# Fitting a nanobody to a bacterial phosphatase

A leucine on an exposed helix offers a patch of hydrocarbon on an otherwise largely polar face of the target, a bacterial protein of the low molecular weight phosphatase family. The binder is a 122-residue nanobody.

Target sequence: MHSSNSGGPSRRPPACRKPNQGAAMKSILFLCTGNYYRSRFAEYVYNDIALQRGIAARAISRGLALERGESNHGPMCPVALKRLQDLGIKVDGRVRDPRQVIETDFAGADKVIALDEHEHRPLIRERFPHWESRVSYWNIPDRNPDEHSDPLADIVKNIEVLFRL

Starting nanobody: QVQLQESGGGLVQAGGSLRLSCAASGTFGRLLRSGWYRQAPGKERELVAGITYTGKINYADSVKGRFTISRDNAKNTVYLQMNSLKPEDTAVYYCAVRVEDPDDPEIVYQYWGQGTQVTVSS

In silico complex, binder last:
């Protein structure tokens, strides 16, 4: 006579051994207009700090309007690449081209940061309106030669605040 | 899918030494970071030592000068040499590795070992 199954759901994994699936990483999405200068630099800096400190977090970056950067040369701003080298941050192999942000990038991120509210909030309102209030906005405008500004230094400072030591 | 094989824990007298090892196997892209964390009863898990794929190393202040992390890239294995052990080093030690997805380097995973007990008697 077969005993009846208790019917209760199993709360244990199967008895057979399975490969480790890995823990989910927290994800950050950095946005600027062209994904050529500011957001790309932010991605590298964030990931280097998270890697060195062993923090389970990873950043990607995208552009809100790549068409506004059609005159840009190469896959990434040379000024940003030079600054990464000066900071001791390795940039391996081929540097990818800028990537346009899509809905799934927003939905897949635990945190979305647009680097300059004045410039980026209107673009998000226009193109991704239901995300506008869910984005965190910084105030790091593009370089202005008429004013002393160093957007890359400001990005480093803000990223260090995200890690809080 | 990644598997971690930890070894080297156990019971040791104060002043003694242990060597932990952690071998990563399975399918993954670059191995970005390997490290050791520990958790003593009633305390939060803390970083002990880590090494990145570029060779940058960091240690907790409490273990500097006594513990040494090293790796064998050919075997995807990280080691923690623990010398001059103190009762305060008693904890469960966890290997942790961070890897890229084999097809998409924007996707990153962190895997944890099951932990190995290290007990330092006075």
């Amino acid at each position: 006579m077969h005993s009846s199954n208790s019917g209760g759901p199993s709360r244990r994994p199967p008895a057979c051994r399975k490969p480790n699936q890995g823990a989910a990483m927290k994800s950050i999405l950095f946005l600027c207009t062209g994904n050529y200068y500011r957001s790309r630099f932010a991605e590298y800096v964030y990931n280097d700090i998270a890697l060195q400190r062993g923090i389970a977090a990873r950043a990607i970056s995208r552009g809100l309007a790549l068409e506004r950067g059609e005159s840009n040369h190469g896959p990434m701003c040379p000024v940003a690449l030079k600054r990464l080298q000066d900071l001791g941050i390795k940039v391996d192999g081929r540097v990818r081209d800028p990537r346009q942000v899509i809905e799934t990038d927003f939905a897949g991120a635990d945190k979305v940061i647009a680097l300059d509210e004045h410039e980026h909030r209107p673009l998000i309102r226009e193109r991704f309106p239901h995300w506008e209030s869910r984005v965190s906005y910084w105030n790091i405008p593009d370089r202005n030669p008429d004013e002393h500004s160093d957007p890359l230094a400001d990005i480093v400072k803000n990223i260090e605040v995200l890690f809080r030591l | 899918q990644v598997q971690l094989q930890e070894s080297g824990g156990g019971l040791v007298q104060a002043g003694g030494s242990l060597r932990l090892s952690c071998a990563a196997s399975g399918t993954f892209g670059r191995l970005l970071r390997s490290g050791w964390y520990r958790q003593a009863p009633g305390k939060e898990r803390e970083l002990v030592a880590g090494i990145t794929y570029t060779g940058k190393i960091n240690y907790a202040d409490s273990v500097k000068g006594r513990f040494t992390i090293s790796r064998d890239n050919a075997k995807n294995t990280v080691y923690l040499q623990m010398n001059s052990l103190k009762p305060e080093d008693t904890a469960v030690y966890y290997c942790a590795v961070r890897v890229e997805d084999p097809d998409d380097p924007e996707i990153v995973y962190q895997y944890w070992g099951q932990g190995t007990q290290v007990t330092v008697s006075s």

Residues are numbered sequentially along each chain, with no antibody numbering scheme. All structures and outcomes here are computed, by predicting each complex and assessing its interface, and none is measured.

The leucine is target L51. Beside it, the nanobody's CDR1 and CDR2 loops meet target Q52, G54 and the loop around K90. CDR3 stretches from the target's N20–M25 loop to a strand carrying R58, I60 and R62. Each round alters the best design so far.

## Round 1: R30Y

Binder R30, in CDR1, forms a salt bridge with target D92. With tyrosine in its place, predicted affinity decreases. Y30 finds no stable contact, probably because a neutral ring cannot replace a long, positive side chain reaching for a carboxylate. R30 stays.

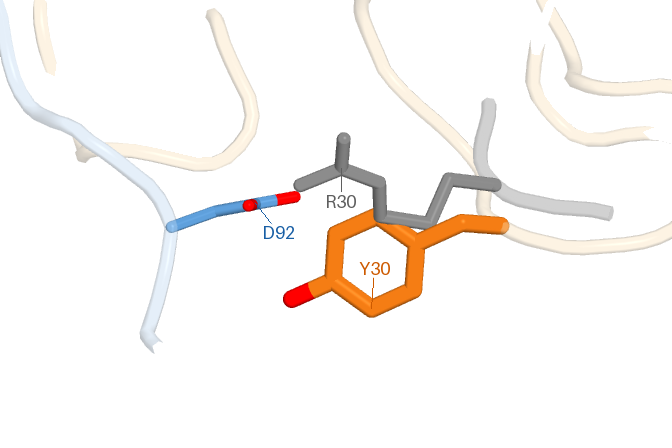
R30Y near target D92, with the old side chain in gray, the new one in orange and target residues in blue. Throughout, dashed lines are the polar contacts of just the one model drawn; the discussion ignores those that don't recur across predictions.

## Round 2: R98I and V108I

Both changes are in CDR3. Binder R98 rests against target M25 and hydrogen-bonds to the backbone of I55, while binder V108 touches target M25 and R58. The pair is favored by the calculation and is carried forward.

I98 now lies against target L51 and G54. I108 keeps the valine's contacts and adds a backbone hydrogen bond with target M25. The nanobody shifts, bringing its L32 onto target L51, its T52 onto Q52 and its E100 into a salt bridge with R58, while binder Y37 and Q110 lose hydrogen bonds. Better nonpolar coverage of the leucine is a plausible reason, though neither change is tested alone.

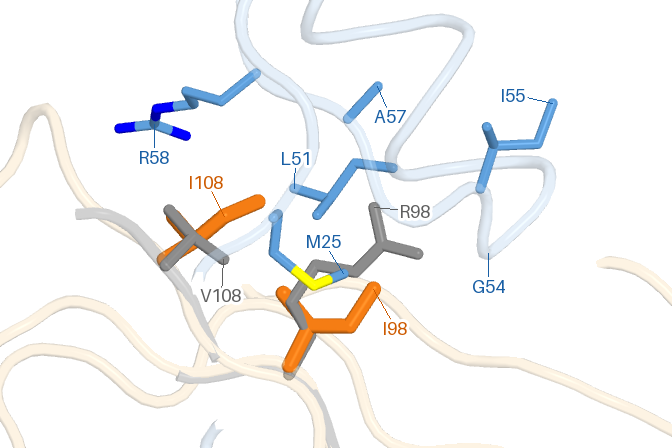
R98I and V108I with target M25, L51, G54 and R58, the old binder laid onto the new pose.

## Round 3: P105T

Binder P105, in CDR3, hydrogen-bonds to target R58 through its backbone. Threonine leaves predicted affinity about the same. That bond survives, as one might expect when it needs no particular side chain. The pose moves, costing binder I108 its backbone bond and binder Y109 its contacts with target G22 and A24, with little net effect. Proline is retained.

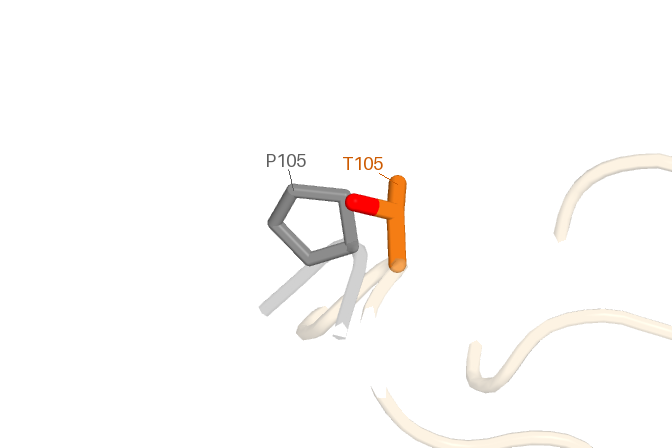
P105T, with no target residue close enough to be drawn.

## Round 4: T52Y

Binder T52, in CDR2, sits against target L51 and Q52. The tyrosine variant scores far below the best design so far. The complex cannot be placed with confidence, so there are no new contacts to interpret. A bulky, rigid ring may simply not fit so near the helix. T52 stays.

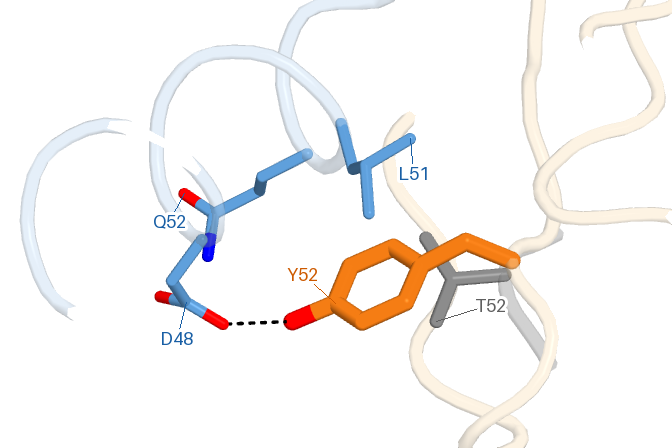
T52Y beside target D48, L51 and Q52.

## Round 5: K56R and E106A

Binder K56, in CDR2, pairs with target D48, touches Q52 and hydrogen-bonds to the backbone of G88. Binder E106, in CDR3, lies on target I60 and forms salt bridges with R62 and R99. Predicted affinity decreases sharply, and both changes are dropped.

Arginine reproduces the lysine's contacts, but the alanine only grazes target M25 and R58. The pose shifts and binder I108 gains contact with target A56. Losing the carboxylate at the arginine cluster is the likelier cause, although the round does not isolate it.

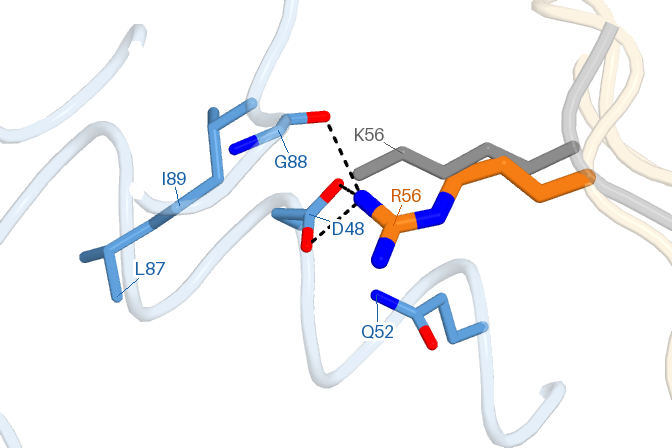
K56R among target D48, Q52, L87 and G88.

## Round 6: R33Y and E106K

Binder R33, in CDR1, covers target L51 and G54 and hydrogen-bonds to the backbones of L51 and Q52. Binder E106 is paired with target R62 and R99. This combination is disfavored by the calculation and set aside.

Y33 keeps the packing without the hydrogen bonds. K106 still touches target I60, but puts a positive charge where the salt bridges were. Binder I108 also loses its backbone bond as the pose moves. Charge reversal is a reasonable suspect, with the tyrosine's share unknown.

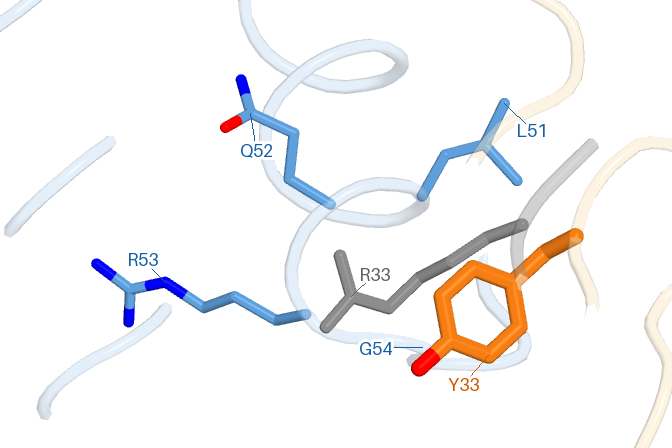
R33Y beside target L51, Q52 and G54.

## Round 7: R33M

Binder R33, with its packing on target L51 and G54 and its bonds to the helix backbone, now changes alone. Predicted affinity increases, and methionine joins the best design so far.

M33 keeps the packing and gives up the hydrogen bonds. In the adjusted pose, framework Y37 regains its bond to the target G54 backbone, while binder I108 loses its backbone bond and Y109 leaves target A24. A flexible, uncharged chain probably covers the leucine without the cost of drawing an arginine out of water. Hydrogen bonds do not always repay that cost.

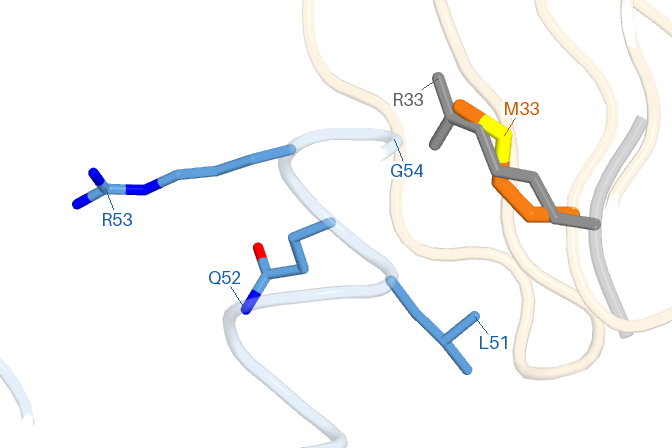
R33M beside target L51, Q52 and G54.

## Round 8: Q110V

In the current pose, binder Q110 in CDR3 makes a backbone-to-backbone hydrogen bond with target A23. Valine scores below glutamine here. It keeps that bond and even adds contact with target M25, so the contacts do not explain the decrease. Q110 remains.

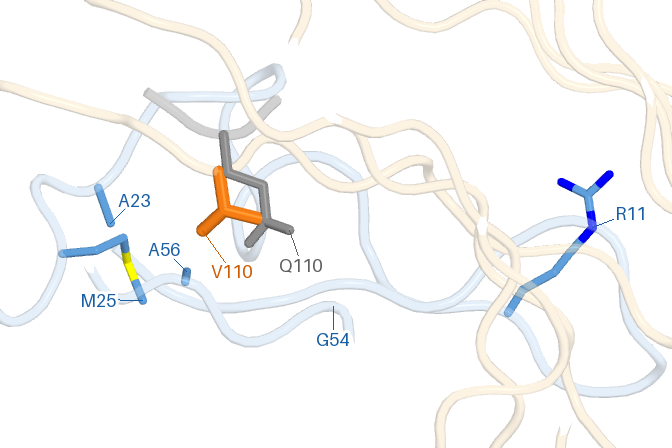
Q110V near target A23, M25, G54 and A56.

## Round 9: Y109F

Binder Y109, also in CDR3, only brushes target A23 and M25. Removing its hydroxyl makes no appreciable difference to predicted affinity. F109 settles against target G22, A23 and A24, but packing on this probably flexible loop seems to be worth little. The tyrosine is kept.

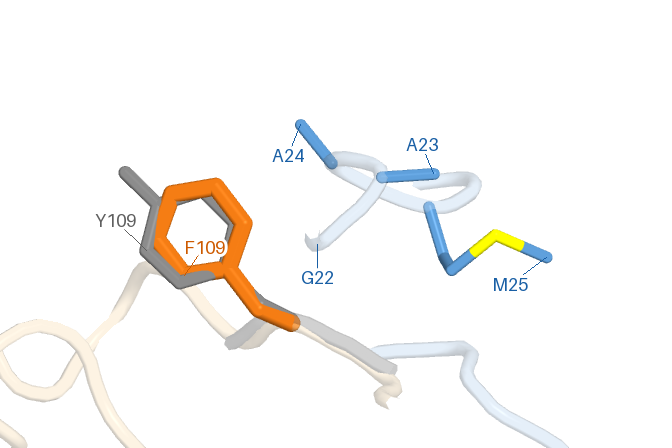
Y109F along target G22, A23, A24 and M25.

## Round 10: Y111N

Binder Y111, at the end of CDR3, lies across target N20, Q21 and G22. The asparagine variant scores level with the best design so far. Its shorter side chain hardly reaches those residues, suggesting again that packing on this loop contributes little. Y111 carries on.

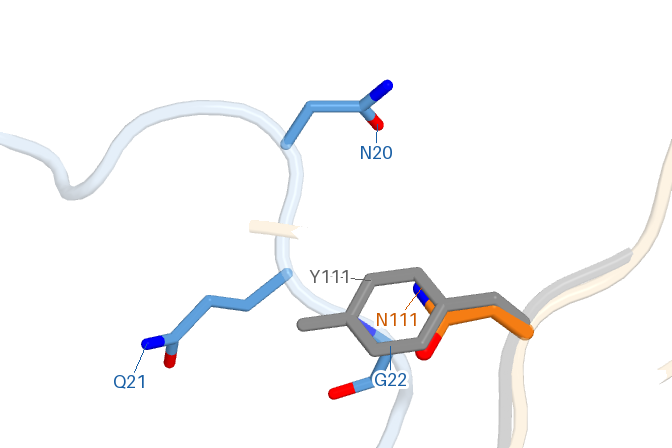
Y111N beside target N20, Q21 and G22, the old binder laid onto the new pose.

## Round 11: T52R and K56A

Binder T52 contacts target L51 and Q52, and binder K56 engages target D48, Q52 and the G88 backbone. The calculation disfavors the double change, so it is not kept.

R52 preserves the threonine's packing and takes over the salt bridge with target D48, while the new alanine makes no lasting contact. The pose shifts, pulling binder M33 off target L51 and breaking binder N58's bond to the Q52 backbone. Supplying the charge from another position apparently does not make up for these losses.

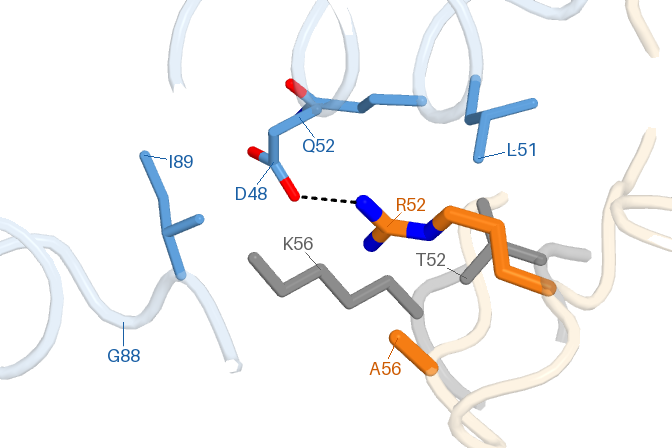
T52R and K56A near target D48, L51, Q52 and G88.

## Round 12: R30H and E106D

Binder R30 pairs with target D92, though it also lies near the positive R58. Binder E106 bridges to target R62 and R99. Predicted affinity decreases by a large margin, and both original residues stay.

H30, like the earlier tyrosine, has no steady partner. D106 keeps the salt bridges and the contact with target I60, but lies close to the like charge of target E43. The lost D92 pairing probably matters, as in round 1, and the shorter acid may add a penalty.

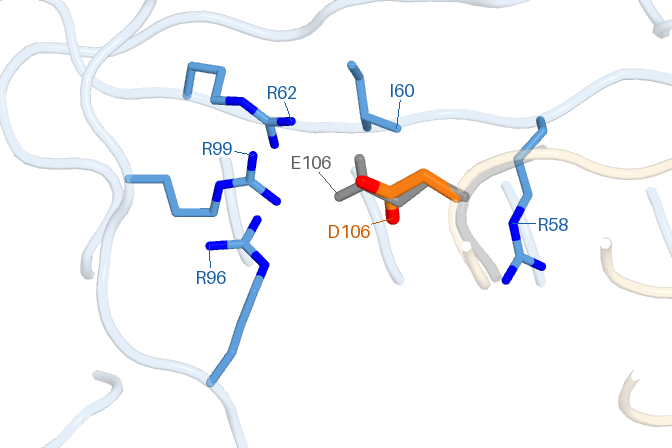
E106D among target R58, I60, R62, R96 and R99.

## Round 13: T54S and N58T

In CDR2, binder T54 touches target K90 and binder N58 hydrogen-bonds to the backbone of target Q52. The new design scores above the best design so far and replaces it.

T58 keeps the bond to Q52, and S54 adds one to the target K90 backbone. As the pose shifts, binder Y53 also packs against K90 and bonds to its backbone, and binder K56 bonds to the backbone of target L87. Smaller hydroxyl side chains may let CDR2 sit closer to this loop, but the credit belongs to the pair.

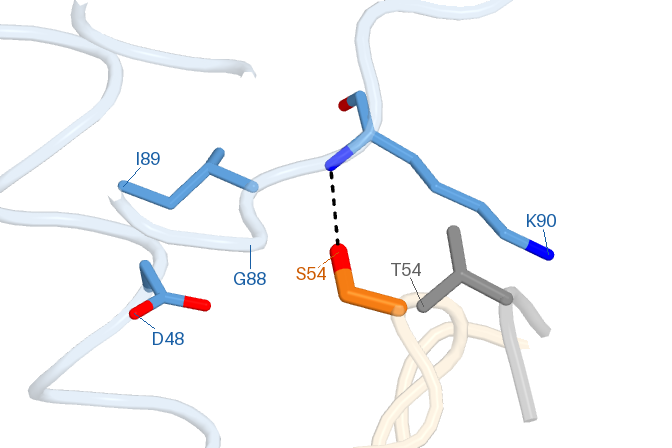
T54S near target G88, I89 and K90.

## Round 14: M33R and T58N

Binder M33 covers target L51 and G54, and binder T58 bonds to the target Q52 backbone. Restoring both starting residues is strongly disfavored by the calculation, so M33 and T58 remain.

R33 keeps the packing and bonds to the target L51 backbone, but N58 now scarcely meets Q52. With the pose displaced, binder Y37 loses its bond to target G54, binder L47 leaves R53 and binder Y53 stops packing on K90. This agrees with round 7, although the asparagine may contribute too.

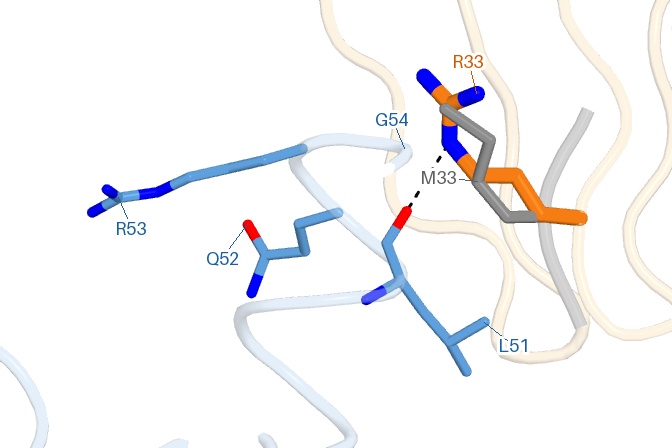
M33R beside target L51, Q52, R53 and G54.

## Round 15: L32Y and M33L

Binder L32 and M33 both rest on target L51, with M33 also touching G54. Predicted affinity decreases steeply, and the changes are discarded. No reliable pose emerges. A larger ring, a branched chain or both may spoil the fit around the leucine, which suggests that hydrophobicity alone is not enough.

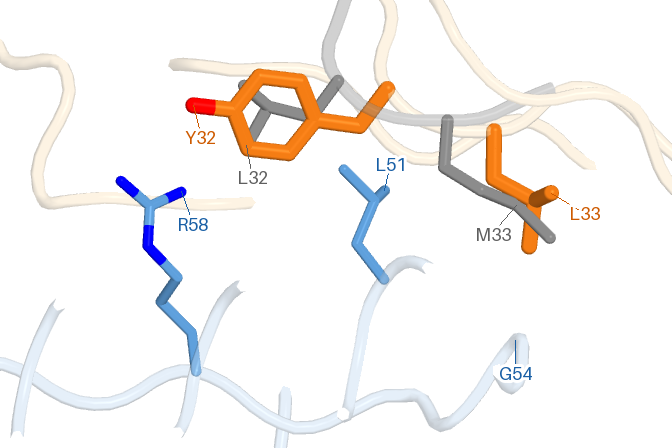
L32Y and M33L near target L51, G54 and R58.

## Round 16: R30K and I108R

Binder R30 pairs with target D92, and binder I108 packs against target M25, A57 and R58. The variant scores below the best design so far and is not adopted.

K30 preserves the salt bridge. R108 moves from target M25 and A57 toward N47 and L51, still touching R58, and binder E100 loses its salt bridge with R58 as the pose shifts. An added positive charge beside that arginine is the more likely problem, though the lysine is not tested separately.

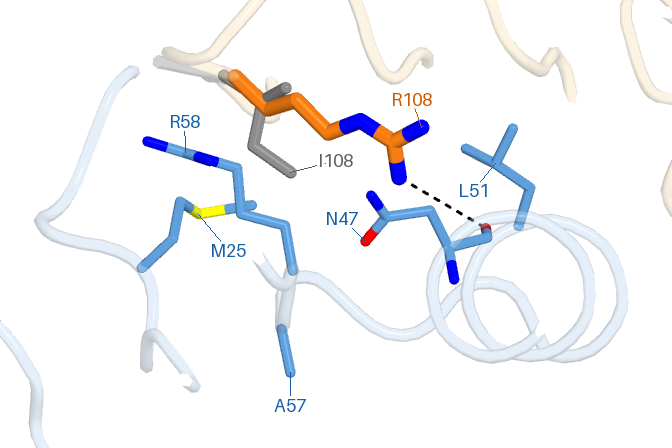
I108R among target M25, N47, L51, A57 and R58.

## The resulting design

The best design overall comes from round 13 and carries R33M, T54S, N58T, R98I and V108I. It scores far above the starting nanobody, and its interface is predicted with confidence.

Final nanobody: QVQLQESGGGLVQAGGSLRLSCAASGTFGRLLMSGWYRQAPGKERELVAGITYSGKITYADSVKGRFTISRDNAKNTVYLQMNSLKPEDTAVYYCAVIVEDPDDPEIIYQYWGQGTQVTVSS

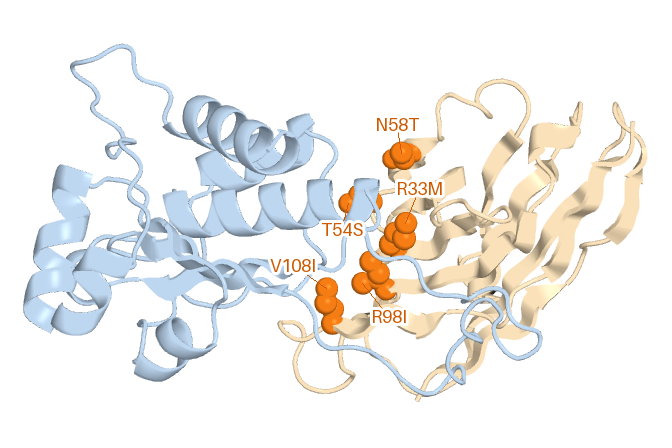
The whole final complex, with the target in pale blue, the binder in pale orange and side chains that differ from the start as orange spheres.

## What this target wants

The predictions favor well-fitted nonpolar cover around target L51 and G54, supplied by binder L32, M33 and I98, with I108 against target M25 and the neighboring strand. Methionine at binder position 33 has the most direct support, since it was tested alone. In CDR2, compact T52, S54 and T58 accompany a close fit, with hydrogen bonds to the target backbone at Q52 and K90.

Around this center, the favored designs match charges: binder R30 with target D92, binder K56 with D48, binder E100 with R58, and binder E106 with R62 and R99. Binder positions 105, 109 and 111 tolerate the substitutions tried without gaining from them.

The calculations argue against tyrosine at binder position 30 or 52, valine at 110 and arginine at 33. Less directly, because these changes came in pairs, they also discourage reshaping positions 32 and 33 together, removing the lysine at 56, replacing the glutamate at 106 and putting a positive charge at 108.